The target is large ribosomal subunit protein uL24 from Prochlorococcus marinus: MFNLNQTKKASLPIKMRIRKGDTVQVINGKEKGKTGEVLKTLPIENRVIVQGINLRTRHVKPTQEGESGRIVTEEASLHASNVMVYSTKQKTASRVEVFIDKDGSKKRRLKKTGELID

The starting design is an 82-residue minibinder: PRKITEEELIEILKKYEKELSEEVYEDVEKSIKFVVSKGFEKNKELLEPLLGYVDYFIMSYKEYEEALKRFYKELKKLKEEQ

Folding the sequences together gives this model.
């Protein structure tokens, strides 16, 4: 269990590599296989909100006396471990790797395909 | 006056309020509150994860990249001064 030389860890405490606007595929659960666009990320909770996924309904109270309320359908968050970024070109989900480009900027690519997604 | 407070970090963030959307500002503010809530004993231990969240937002919010990078540099300088 020995490490001869530990290079400085480049890791940050955040595990999430999914961004708002990515297309993702659900990889677990009842909605496995569905795809959607990421509407919001919640990196502290490691959760995402994905368009058309994990839809929940609730009754919103009426704003005026005598009026009936309304039903609102919204996407609830799901844990990021239940999704992967999806390549529409290759029709496959893949994990994301972060690399540093020649200009020093961080970029993302799909591990499985090598496809740049930035 | 040895521990960096939530208020001090929020004051730094406020410099960028007009350069960020309400959504981005709130995400960064939430990250500050979260990191401070962990009760780190050393300022470097507090600032390290906070820099991580800001780095994530730099990558995630392309439109606000410049403002967030300046905020990041300010926090990094603060960490190096500890």

The site is mostly loops, with a hydrophobic patch (target Ile14, Met16, Pro43 and Ile44) among charged residues such as Arg19, Lys40 and Glu45. The binder meets it with its second and third helices. All structures and binding effects here are inferred by computation rather than observed. Each mutant is compared with the parent sequence, meaning the best design so far.

S60D is expected to weaken the complex greatly. Binder Ser60, in helix 3, only grazes target Arg19 and Lys20. The aspartate version has no reliable binding pose, so contacts cannot explain the loss.

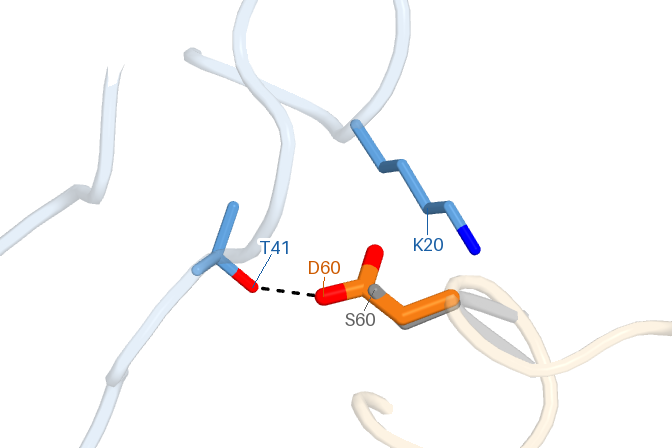
S60D, with the old binder overlaid on the new pose: old side chain gray, new one orange, and target Lys20 and Thr41 blue. Here and below, any dashes link polar atoms that lie close in one sampled model; a bond that most other predictions lack is treated as absent in the text.

For K30R, the prediction is a setback. In helix 2, either side chain rests on target Ile44 and pairs with target Glu45. Elsewhere, binder Glu23 loses its salt bridge to target Lys40, which may outweigh some new packing.

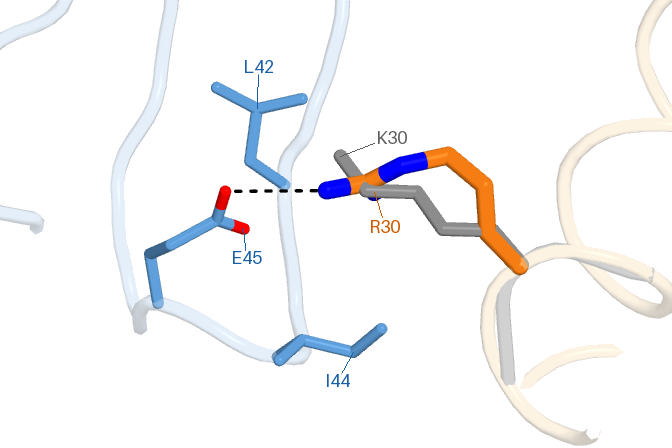
K30R beside target Leu42, Ile44 and Glu45, with the old binder overlaid on the new pose.

In the Y56S mutant, the binder's predicted hold is far weaker. Binder Tyr56, in helix 3, covers target Ile14, Met16 and Pro43 and hydrogen-bonds to Thr41 and the Ile18 backbone. Serine is presumably too short for either job, and no dependable pose emerges.

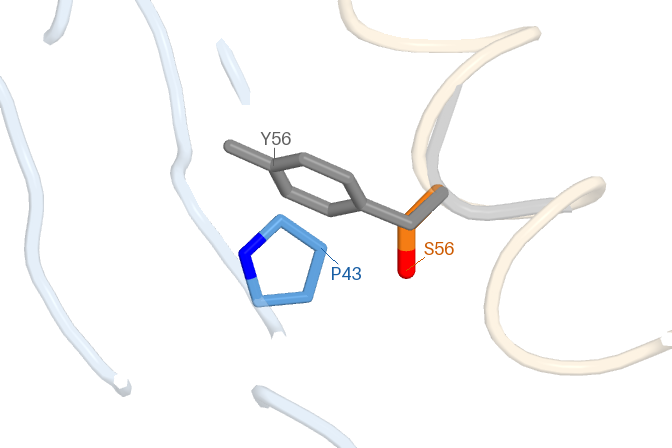
Y56S and target Pro43, with the old binder overlaid on the new pose.

F71L is expected to leave the complex essentially unchanged. Neither side chain at this helix 4 position keeps contact with the target, and the parent sequence stays.

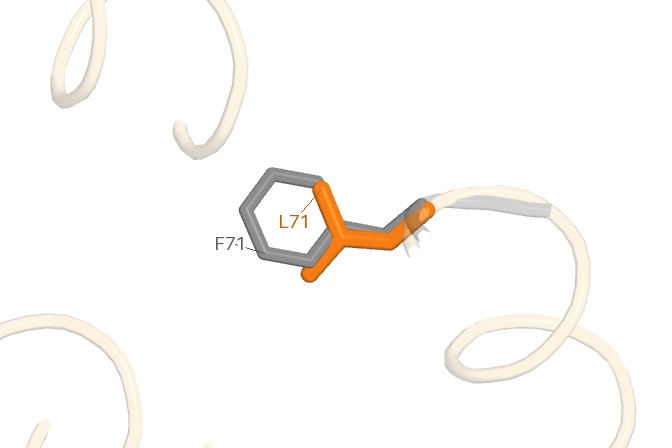
F71L, with the old binder overlaid on the new pose and no target residue near enough to draw.

P49V is computed to be a probable setback. Binder Pro49, in helix 3, has no lasting contact, and valine just brushes target Pro13. The pose shifts, taking binder Tyr53 off target Pro43 and Ile44, a possible cost.

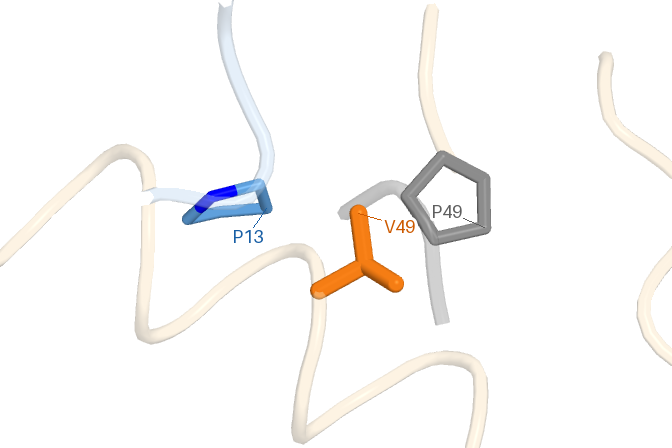
P49V beside target Pro13.

With P49L, the modelled hold is about the same. Leucine does pack against target Pro13, but the pose moves and binder Lys30 and Asp55 lose their salt bridges. Gains and losses may cancel, and the change is not kept.

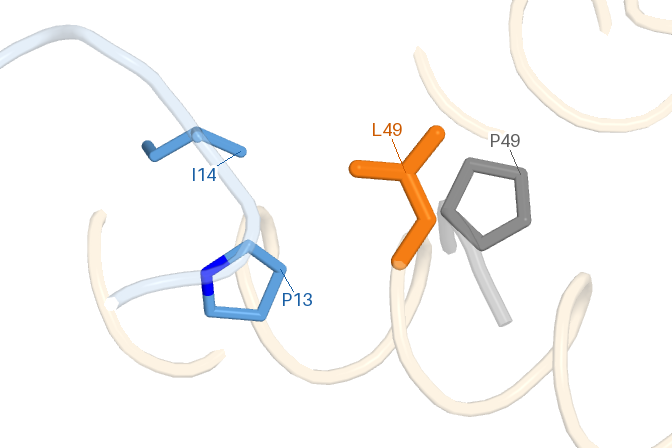
P49L beside target Pro13 and Ile14.

Together, E23T and M59R are expected to weaken the complex greatly. Binder Glu23, in helix 2, pairs with target Lys40, while binder Met59, in helix 3, lies against target Arg19 and Arg108. Removing an acid and adding a base could be unfavorable beside these positive residues, but the mutant's pose is uncertain and neither change is isolated.

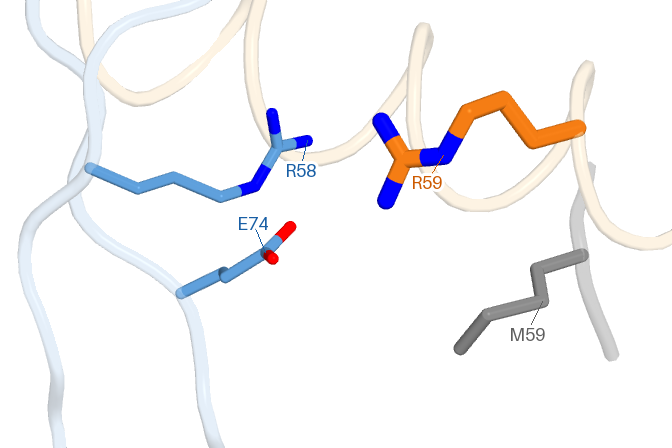
M59R with target Arg58 and Glu74, the old binder overlaid on the new pose.

The forecast for Y53M is a large setback. Binder Tyr53, in helix 3, spans target Ile14, Pro43 and Ile44. Methionine yields no trustworthy pose, suggesting that a flexible hydrophobic chain cannot replace the broad ring.

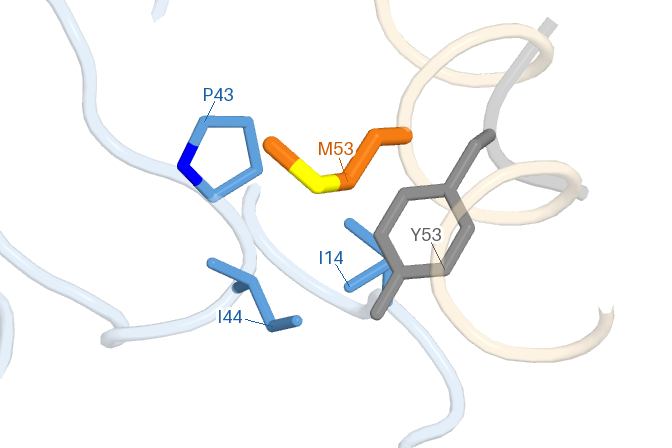
Y53M with target Ile14, Pro43 and Ile44.

In the mutant combining K30I and Y56Q, the predicted hold is far weaker. No convincing pose is found. Isoleucine cannot form a salt bridge with target Glu45, and glutamine lacks the ring that covers the hydrophobic patch. That echoes Y56S, though either change could contribute.

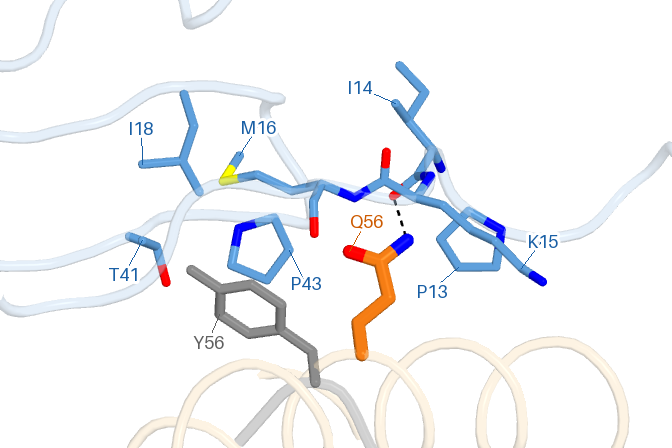
Y56Q amid target residues including Ile14, Met16, Ile18, Thr41 and Pro43.

R2P, P49G, M59W and S60D are together expected to strengthen the complex. Binder Trp59 keeps methionine's packing on target Arg19 and Arg108 and the backbone hydrogen bond to Arg19, while also reaching Arg17. Aromatic faces generally suit arginine. Binder Asp60, so costly alone, now hydrogen-bonds to target Thr41 and the Lys20 backbone. Binder Gly49 skims target Leu12, and binder position 2, in a loop, remains out of contact. No single change can claim the gain, and all four enter the parent sequence.

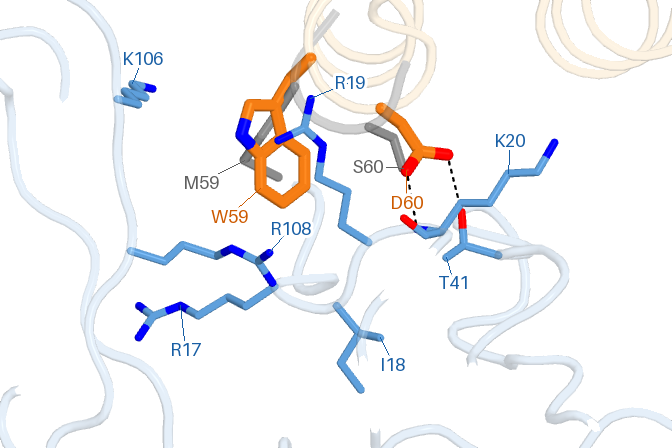
M59W and S60D among target residues including Arg17, Arg19, Lys20, Thr41 and Arg108.

For F57Y, the computed result is a setback. Either ring, in helix 3, sits on target Pro43, but binder Lys30 loses its contacts with target Ile44 and Glu45. The added hydroxyl may fit poorly in this nonpolar spot.

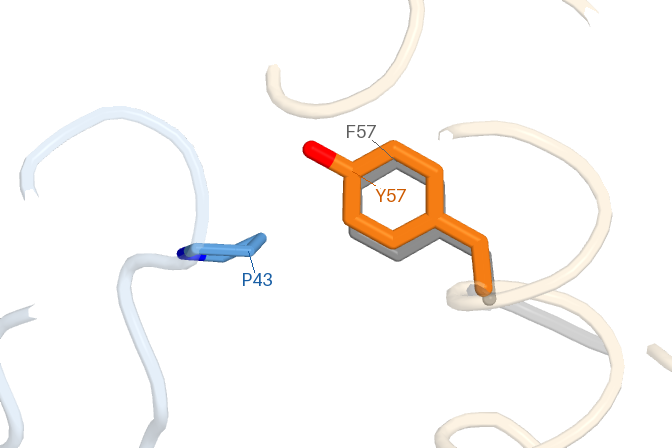
F57Y beside target Pro43.

With S31V and F71L, the binder's predicted hold is stronger. In helix 2, binder Ser31 hardly reaches target Ile44, whereas valine packs against it, although binder Lys30 loses its salt bridge. Binder Leu71 stays out of contact and was neutral alone in the earlier parent sequence, so valine is the likelier contributor. Both changes carry forward.

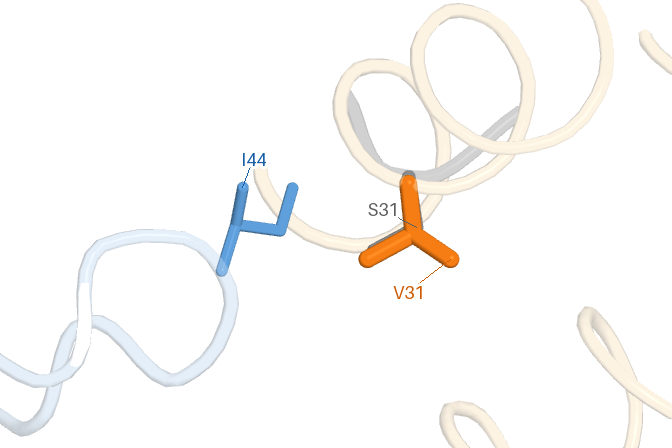
S31V beside target Ile44.

F57Y, tried on this new parent sequence, is expected to weaken the complex greatly. The ring still meets target Pro43, but the pose shifts, breaking binder Asp27's salt bridge to target Lys40 and the binder's backbone hydrogen bonds to target Ser11. Again, the hydroxyl seems hard to accommodate.

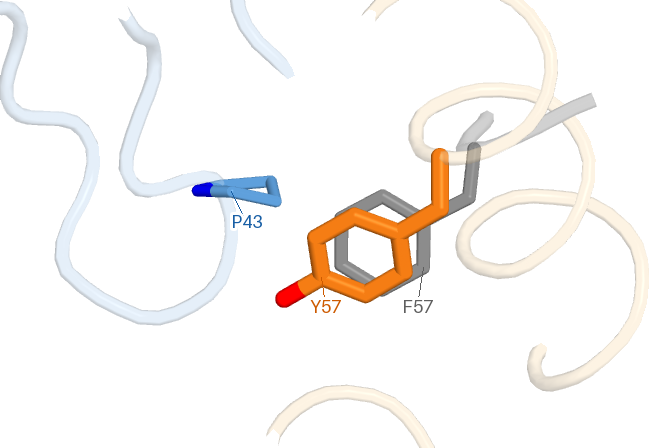
F57Y in the updated parent sequence, with target Pro43.

For E23D, K30R, F40M and G49S together, the prediction is a large setback. The shorter binder Asp23 loses target Lys40, and binder Arg30 trades packing on target Ile44 for a salt bridge to target Glu45. In a binder loop, Phe40 lies on target Ser11 and Leu12, whereas methionine meets Ala10 and Ser11. Binder position 49 switches its hydrogen bond from target Ser11 to the Ala10 backbone. Binder Val35 and Lys38 also leave target Leu12, and uncovering it may matter, but the blame cannot be apportioned.

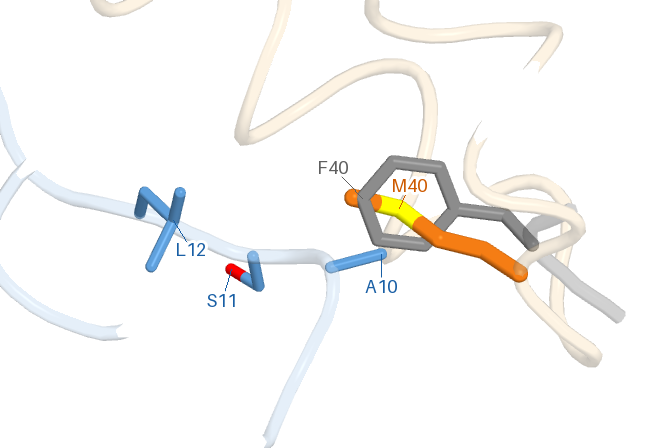
F40M with target Ala10, Ser11 and Leu12.

In the Y61Q mutant, the modelled hold is stronger. Binder Tyr61, in a loop, hydrogen-bonds to target Lys40, while glutamine has no lasting contact. The benefit may be indirect: binder Glu23 now packs against that lysine, and binder Lys30 regains its salt bridge to target Glu45. The change joins the parent sequence.

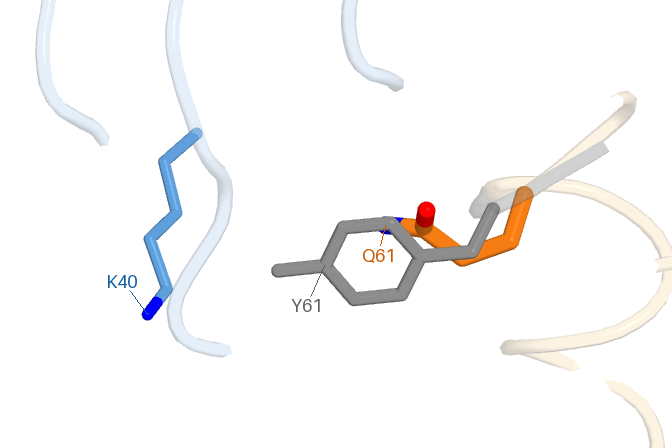
Y61Q and target Lys40.

The reversion D60S is expected to leave the complex about unchanged. Serine gives up the hydrogen bonds to target Lys20 and Thr41 and only grazes Arg19, so those bonds apparently add little net benefit here. The parent sequence keeps Asp60.

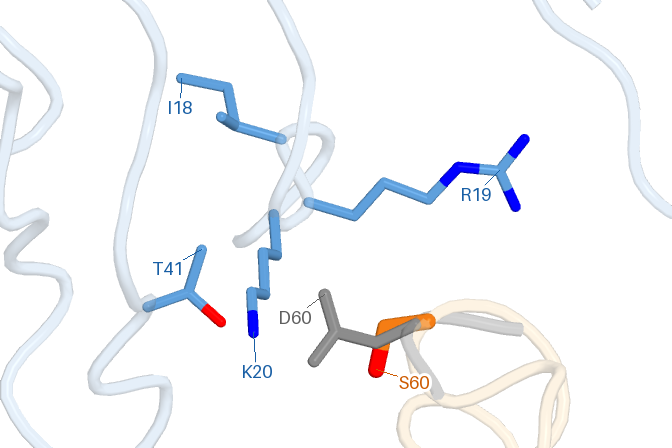
D60S with target Ile18, Arg19, Lys20 and Thr41.

Y53I comes out as a large predicted setback. Binder Tyr53 covers target Leu12, Ile14, Pro43 and Ile44, but isoleucine retains only Ile14, and the pose shifts. As with methionine, hydrophobicity without the ring appears insufficient.

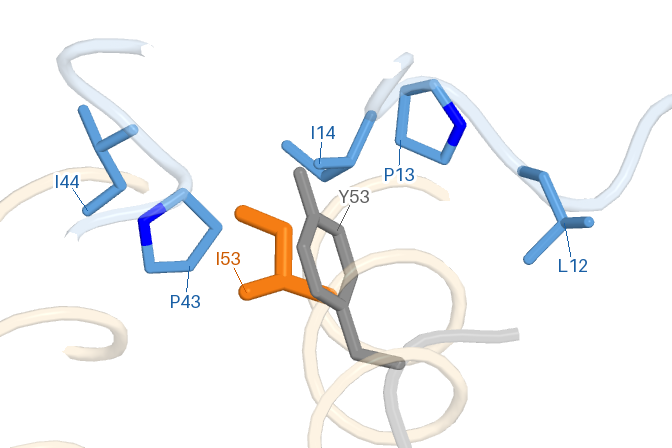
Y53I with target Leu12, Pro13, Ile14, Pro43 and Ile44.

The best design overall carries R2P, S31V, P49G, M59W, S60D, Y61Q and F71L, and is predicted to bind far better than the start, with a confidently modelled interface: PPKITEEELIEILKKYEKELSEEVYEDVEKVIKFVVSKGFEKNKELLEGLLGYVDYFIWDQKEYEEALKRLYKELKKLKEEQ

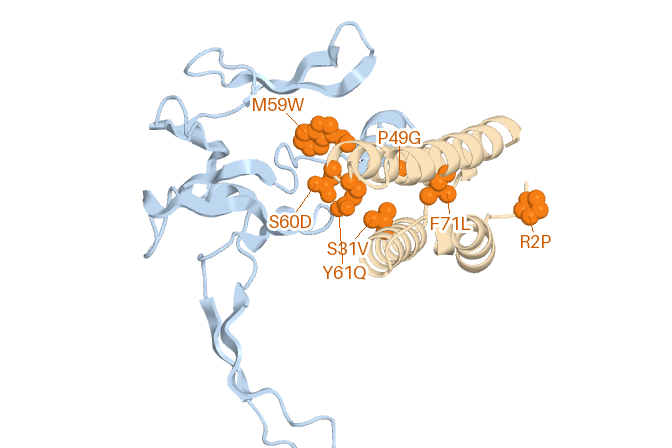
The final complex, with the target pale blue, the binder pale orange and side chains that differ from the start as orange spheres.

Against this target, the predictions favor an aromatic face on helix 3. Binder Tyr53 and Tyr56 cover the patch around target Ile14 and Pro43, with Tyr56 adding hydrogen bonds, and binder Phe57 rests on that proline. Binder Trp59 appears to suit the target's arginines, though it was never tested alone, while position 60 accepts aspartate or serine in the final design.

Around this core, the favored design puts hydrophobic binder Val31 and Phe34 on target Ile44, and binder Val35 and Phe40 on target Leu12. Charges complement each other too: binder Glu23 and Asp27 pair with target Lys40, and binder Lys30 with target Glu45. At binder position 61, glutamine is preferred to tyrosine despite the lost hydrogen bond.

The predictions argue against removing the binder's rings at 53 or 56, adding a hydroxyl at 57, or putting arginine at 30. With less certainty, since these came with other changes, they also discourage shortening Glu23 or placing a positive charge at 59.